# Swapping side chains in a minibinder for a Lactococcus DUF4313 domain-containing protein

Target sequence: MNKTITFDGNQLVLTKTTYTHDQSLAVAAETQSKELYAVLTVNLDFPVFDNSQFFDINMYKGKELLELLVKEGIVEKTGMELRSGFVNYPMVTWNL

Starting minibinder: SKEEEIKEGFLDVFDEVMDVLADKVREALAKIPKDDEKKAARYRKRFHKAMIAAIAKSAKLFSEASAKLDSGLEDEAYEKAKKIIDEEFAKVEN

A model of the two together, with the target as the first chain:
């Protein structure tokens, strides 16, 4: 059973997959009609391991979504951020 | 401003430190024991601790150096950060 959240007027289903490049964790959010709402992770050129991956804080309402995911216990902040361009991307642990 | 340019220079060098760290992390990940999940779990725990400590100490070093507004300190800060990374990851092997 995939986890579901309510965000930005949508019921979103969270699914785990992997990035082809390095087999690291990728997490996508889909609507109930199975349309892609967003990819919640970003694959940066920095190694990740276990259930950790950078959260795409730069996406639309990314800060609000991160706060919701933390509140729901779906992610935990590791305390690490990585700068890429003008954005500091937080590494989080995904409890999916 | 000159102040902003100096601080941005330190940020750019810190990005290079993160590249060094990434290489070290890749080396450590290759050494995770494959034949004993309990041993592998202990290794990953030490590894995670070393990575976080290396980042925190290096970031503090760069923040302090950047605050002095002296671009001549970039090379010293870089070399000290590489040493911090080596020291923290030496603990993973023990």
């Amino acid at each position: 059973m995939n986890k579901t959240i309510t965000f930005d007027g949508n019921q979103l289903v969270l699914t785990k997959t992997t990035y082809t490049h390095d087999q690291s964790l990728a997490v996508a959010a889909e609507t109930q009609s199975k349309e892609l709402y967003a990819v919640l992770t970003v694959n940066l050129d920095f190694p990740v391991f276990d259930n950790s991956q950078f959260f795409d804080i730069n996406m639309y309402k990314g800060k609000e979504l991160l706060e919701l995911l933390v509140k729901e216990g779906i992610v935990e902040k590791t305390g690490m951020e990585l700068r890429s361009g003008f954005v500091n991307y937080p590494m989080v642990t995904w409890n999916l | 401003s000159k102040e902003e340019e100096i601080k941005e220079g330190f940020l750019d060098v810190f990005d290079e430190v993160m590249d060094v760290l990434a290489d070290k992390v890749r080396e450590a990940l290759a050494k995770i024991p494959k034949d004993d999940e309990k041993k592998a779990a202990r290794y990953r725990k030490r590894f995670h601790k070393a990575m976080i400590a290396a980042i925190a100490k290096s970031a503090k070093l760069f923040s302090e150096a950047s605050a002095k507004l002296d671009s001549g300190l970039e090379d010293e800060a870089y070399e000290k950060a590489k040493k911090i990374i080596d020291e923290e990851f030496a603990k993973v092997e023990n």

All structures and binding outcomes here were predicted by computer, and none was measured in an experiment.

## R26N/I52F

What R26N/I52F did, basically, was reduce predicted binding relative to the starting design. Arg26, on the binder's first helix, had formed a salt bridge with the target's Asp45 and rested against its Pro47. Ile52, on the second helix, had grazed target Thr78 and Met80. The mutant could not be placed reliably on the target. Losing the salt bridge may have hurt, but either swap could have been responsible.

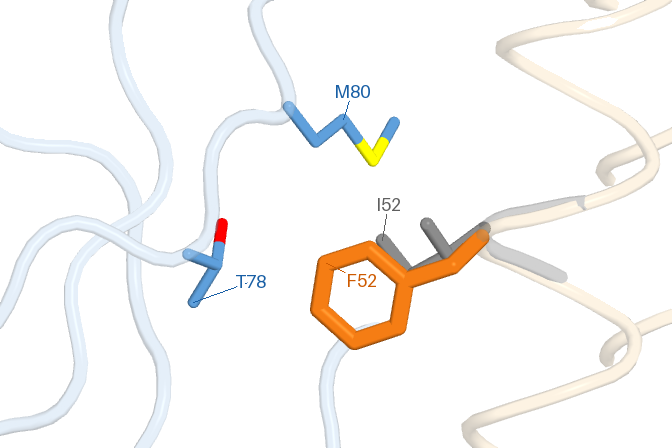
I52F beside target Thr78 and Met80, with the mutant overlaid on the earlier pose, the old side chain in gray, the new one in orange and target residues in blue. Throughout, dashed lines are the polar contacts of just the one model drawn; some don't hold up in repeat predictions, and the text doesn't count them.

## D15Q

Predicted affinity after D15Q stood below that of the current lead, still the starting design. Asp15, on the first helix, had made a salt bridge with target Arg83. Glutamine can form hydrogen bonds but carries no charge, which probably explains the drop, although the mutant's binding mode was uncertain.

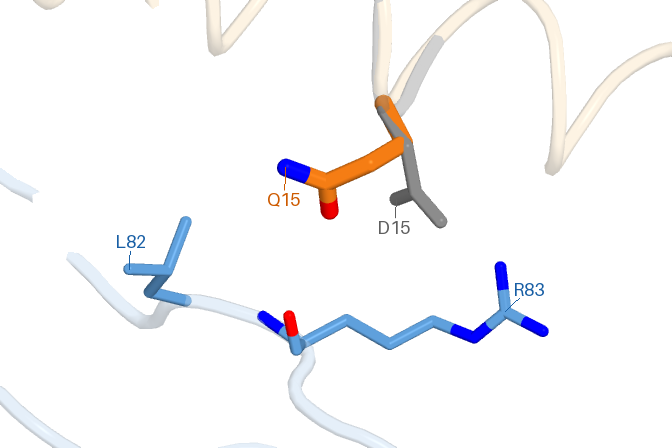
D15Q overlaid on the earlier pose, near target Leu82 and Arg83.

## L29I

The L29I mutant was predicted to bind worse. Leu29, on the first helix, had only brushed target Pro47, Val48 and Phe49. Isoleucine branches closer to the backbone and may have fitted less comfortably, but there was no dependable pose to check this against.

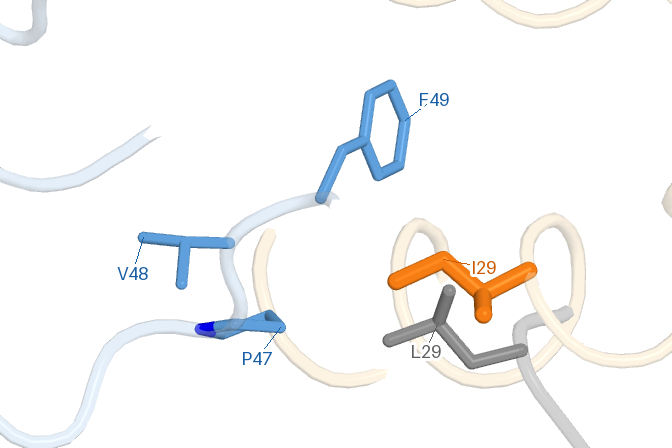
L29I next to target Pro47, Val48 and Phe49.

## L29F

L29F reduced predicted binding too. It put an aromatic ring where leucine had skimmed the target's Pro47 to Phe49 loop, and the complex was left poorly defined. Since both side chains are hydrophobic, size or shape was the likelier problem.

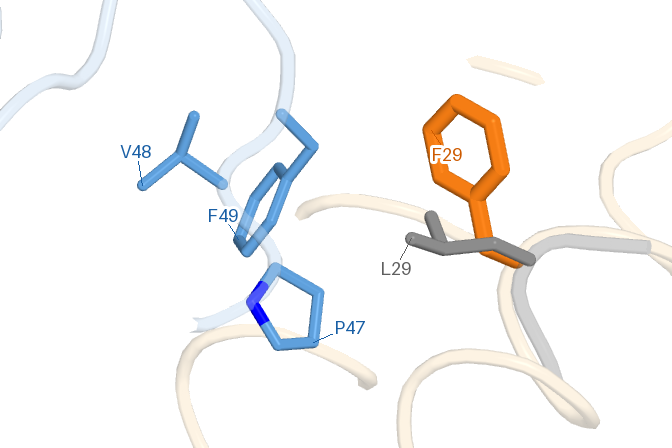
L29F alongside target Pro47, Val48 and Phe49.

## E74M

Computed affinity after E74M was about level with that of the current lead, and the swap was not kept. Neither glutamate nor methionine made a consistent target contact from this spot on the third helix. Elsewhere, binder His48 picked up a contact with target Thr78, to no evident benefit.

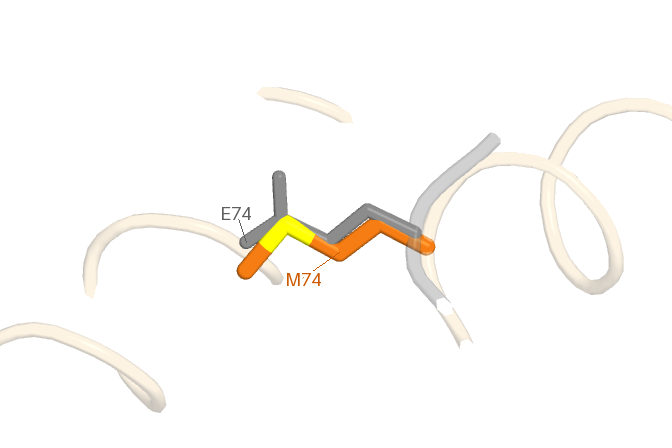
E74M, with no target residue close enough to draw.

## L29P

For the L29P mutant, the modelled interface was weaker. Leucine's light contact with the target loop gave way to an uncertain pose. Proline lacks the backbone amide hydrogen that a helix uses for bonding, so it may have distorted the first helix as well as removing leucine's shape.

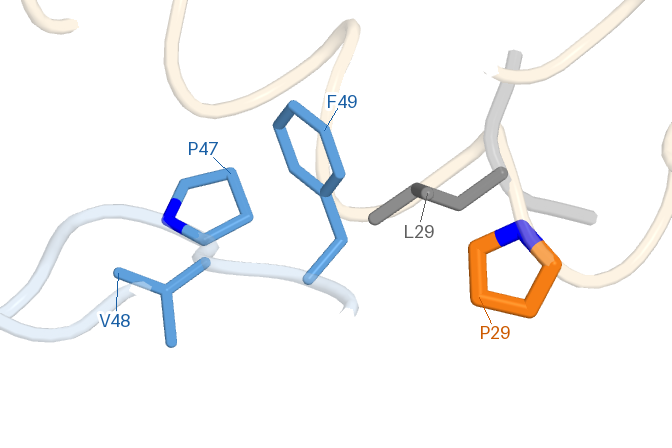
L29P superimposed on the earlier pose, with target Pro47, Val48 and Phe49.

## H48K

H48K boosted predicted binding and became the current lead. His48, on the second helix, had leaned against target Phe49. Lysine preserved that contact and added a salt bridge to target Asp50. Its build seems well matched to these neighbors, with a hydrocarbon stem for the aromatic ring and a positive tip for the acid.

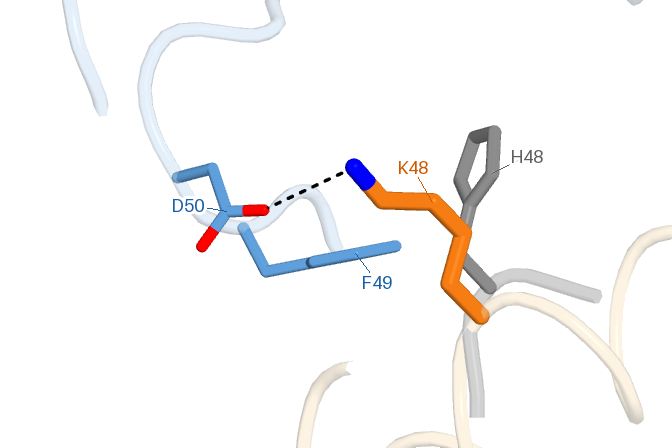
H48K with target Phe49 and Asp50.

## L11V

Expected affinity after L11V fell below that of the current lead. With H48K in place, Leu11 on the first helix had made only faint contact with target Arg83. The valine mutant had no trustworthy pose, and so marginal a contact does not readily explain the decline.

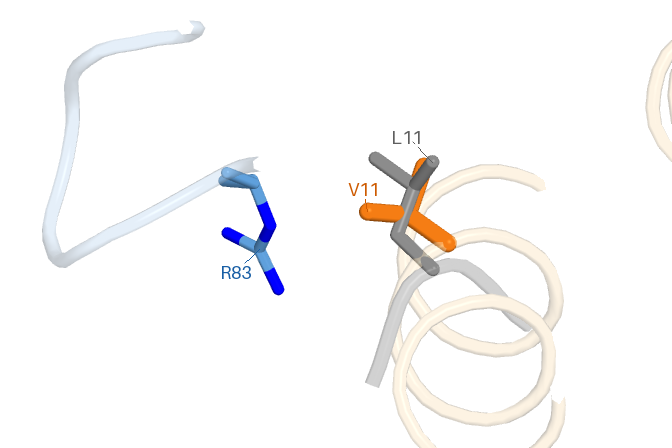
L11V near target Arg83.

## E8Q/L29I

The E8Q/L29I mutant was computed to bind worse. Both swaps lay on the first helix, where Glu8 had no lasting target contact and Leu29 just reached the target's Pro47 to Phe49 loop. The mutant's placement was unreliable. L29I had already hurt on its own, making it the natural suspect, though E8Q was never tested alone.

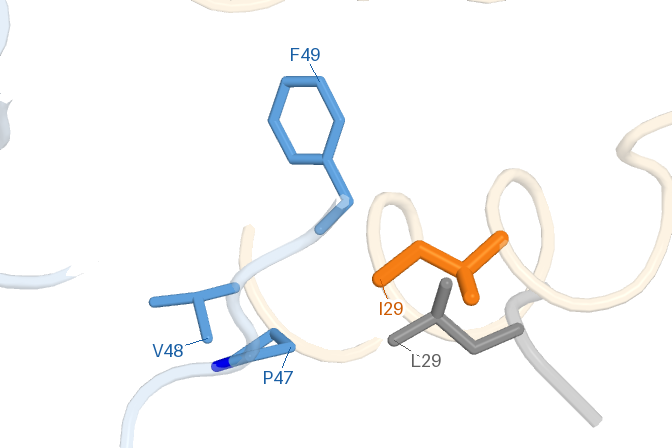
The L29I swap of this pair, beside target Pro47, Val48 and Phe49.

## F47L

What F47L did was boost predicted binding by a wide margin, and it joined H48K in the current lead. On the second helix, both Phe47 and its replacement sat against target Phe49. The gains appeared nearby: binder Val25 now reached that same ring, and binder Lys48 formed hydrogen bonds with target Ser52 and Thr93. The smaller leucine may have let both helices settle more closely around the target loop.

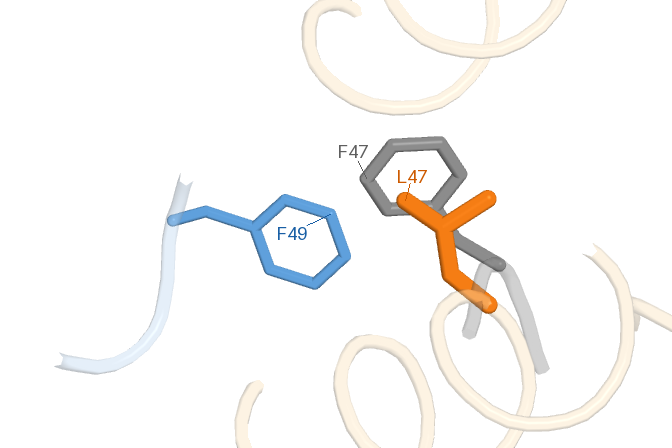
F47L against target Phe49.

## L21K

Predicted affinity after L21K stood far below that of the current lead. Leu21, on the first helix, had nestled against target Phe46, whereas lysine hardly met the ring. A salt bridge between binder Glu8 and target Arg83 also disappeared. The likely lesson is that this aromatic patch needs a nonpolar partner, since a charge is costly to shield from water.

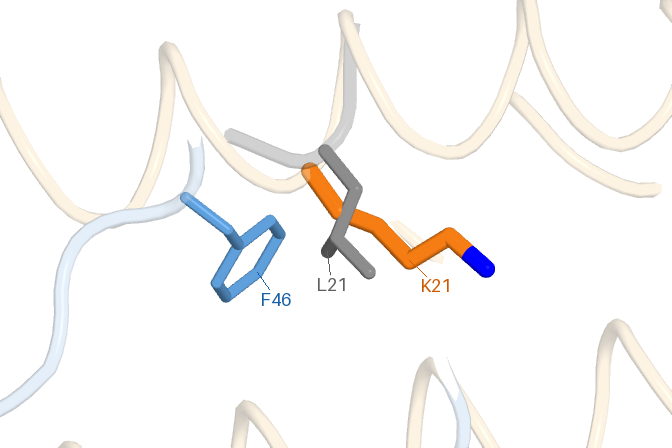
L21K facing target Phe46.

## L29Y

For the L29Y mutant, modelled binding was much worse. In the current lead, Leu29 lay against target Phe49. Tyrosine instead met target Pro47 and hydrogen bonded to the backbone of target Val48, while binder Arg26 gained a hydrogen bond to the backbone of target Asp45.

In exchange, binder Val25 and Arg44 lost contact with target Phe49, and binder Lys48 lost its bond to target Ser52. The new hydrogen bonds apparently could not make up for poorer packing around that phenylalanine.

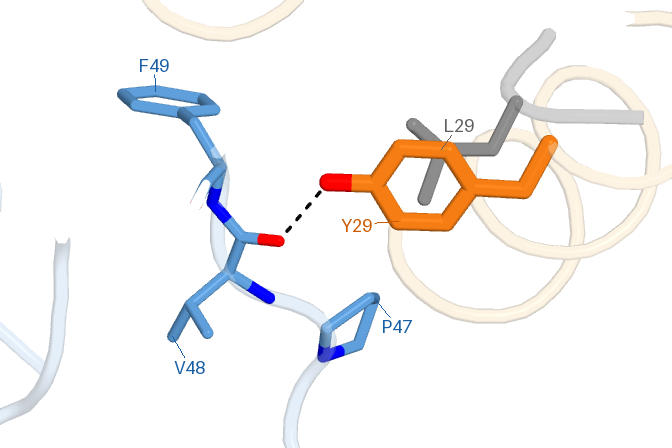
L29Y among target Pro47, Val48 and Phe49.

## M18Q/I55Y

M18Q/I55Y strengthened predicted binding, and both swaps were carried into the current lead. Met18, on the first helix, had contacted target Phe46 and Leu82. Glutamine kept the latter contact and hydrogen bonded to the backbone of target Glu81. On the second helix, Tyr55 retained isoleucine's contact with target Met80, while also lying against Glu81 and bonding to its backbone. Binder Ile52 settled against target Met80 as well.

Target Glu81 sits in a strand, where available backbone groups can suit polar side chains. The swaps arrived together, so neither can take the credit alone.

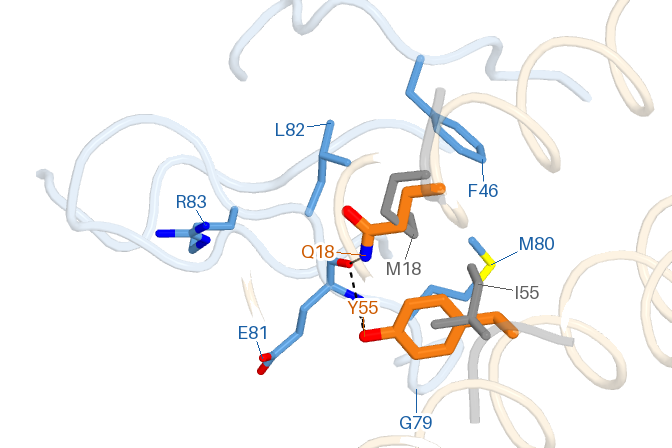
M18Q/I55Y with target Phe46 and the stretch from Gly79 to Arg83.

## D12F/Q18V

Computed affinity after D12F/Q18V roughly matched that of the current lead, which stayed unchanged. On the first helix, Phe12 replaced aspartate's salt bridge to target Arg83 with a glancing contact, and binder Leu11 lost touch with that arginine. Val18 gave up target Glu81 and Leu82 but contacted target Phe46. That hydrophobic contact may have offset the losses, or the lost interactions may have contributed little.

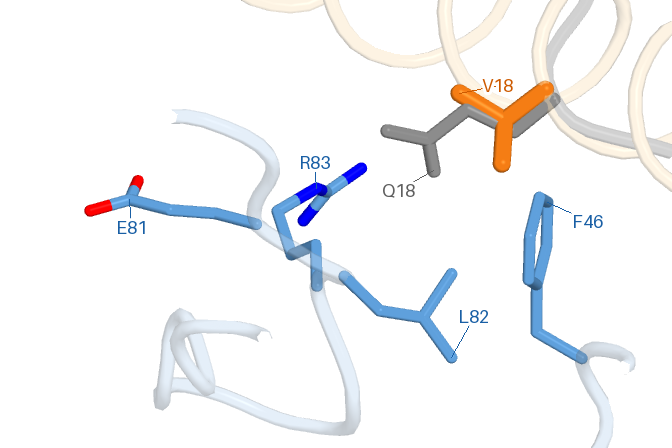
Q18V with target Phe46, Glu81, Leu82 and Arg83.

## L11V, revisited

This time the L11V mutant was predicted to bind about as well as the current lead, and it was not kept. Leucine and valine both rested against target Arg83. The same swap had hurt earlier, so the improvements elsewhere had perhaps made the interface more forgiving.

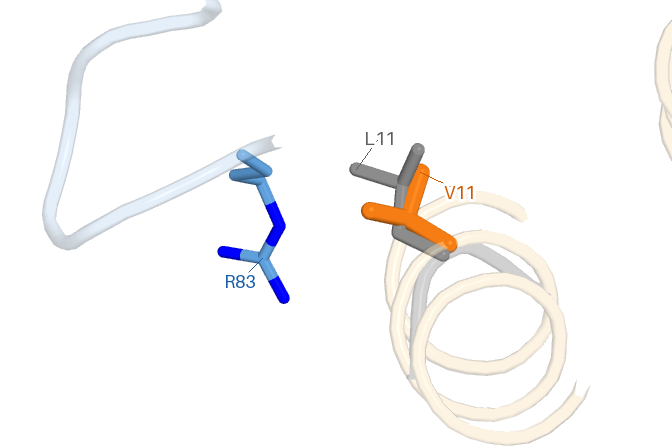
L11V beside target Arg83.

## L11E

L11E left predicted binding essentially as it was, and the current lead kept its leucine. Glutamate exchanged packing against target Arg83 for a salt bridge with it. That arginine already had acidic partners on the binder, which may be why another added little.

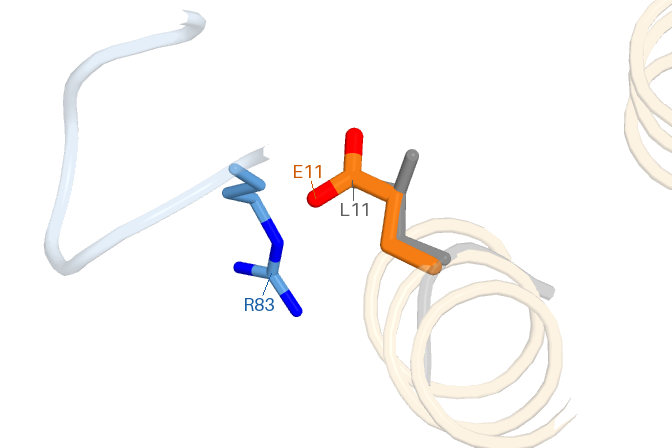
L11E with target Arg83.

## A22Y

Predicted affinity after A22Y was lower than that of the current lead. Ala22, on the first helix, had tucked against target Phe46 and Pro47. Tyrosine kept both contacts and reached target Asp45, but binder Arg26 lost its salbridge-forming hold on that aspartate. Binder Leu11 and Val25 also parted from target Arg83 and Phe49, respectively. The bulky ring may have nudged the whole helix out of position.

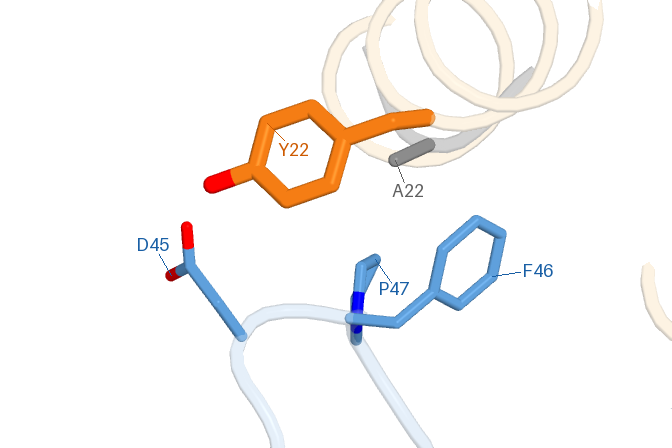
A22Y next to target Asp45, Phe46 and Pro47.

## The final design: M18Q/F47L/H48K/I55Y

The best design overall carried M18Q, F47L, H48K and I55Y. It was predicted to bind far better than the starting design, with a confidently modelled interface.

Final sequence: SKEEEIKEGFLDVFDEVQDVLADKVREALAKIPKDDEKKAARYRKRLKKAMIAAYAKSAKLFSEASAKLDSGLEDEAYEKAKKIIDEEFAKVEN

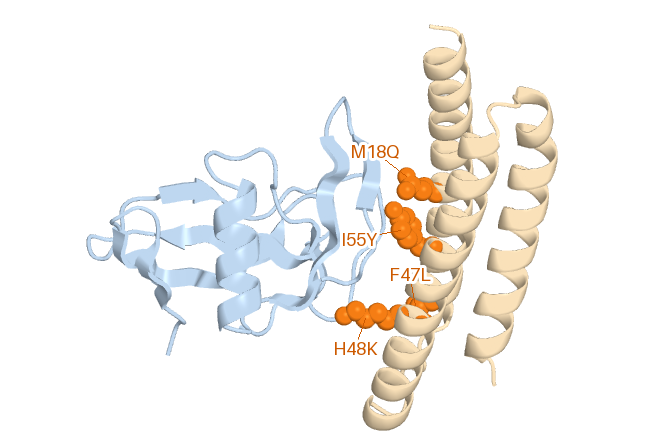
The whole final complex, with the target in pale blue, the binder in pale orange and side chains that differ from the start as orange spheres.

## What this target wants from a binder

The predictions favor a close, nonpolar fit around the target's Phe46, Pro47 and Phe49, supplied by binder Leu21, Ala22, Val25, Leu29, Leu47 and Met51. Moderate size suited this patch: leucine did far better than phenylalanine at binder position 47 and beat every alternative tried at 29.

Around that core, they favor polar side chains with specific partners. Binder Lys48 engaged target Asp50, Ser52 and Thr93, and binder Arg26 paired with target Asp45. Binder Gln18 and Tyr55, favored as a pair, bonded to the backbone of target Glu81, while binder Met51, Ile52 and Tyr55 covered target Met80. Target Arg83 was met by binder Glu8, Asp12 and Asp15, with the clearest case for an acid at position 15. Nearby position 11 accepted leucine, valine or glutamate in the final design.

The predictions argue against lysine at binder position 21, a bulky ring at 22, aromatics, isoleucine or proline at 29, and removing the charge at 15.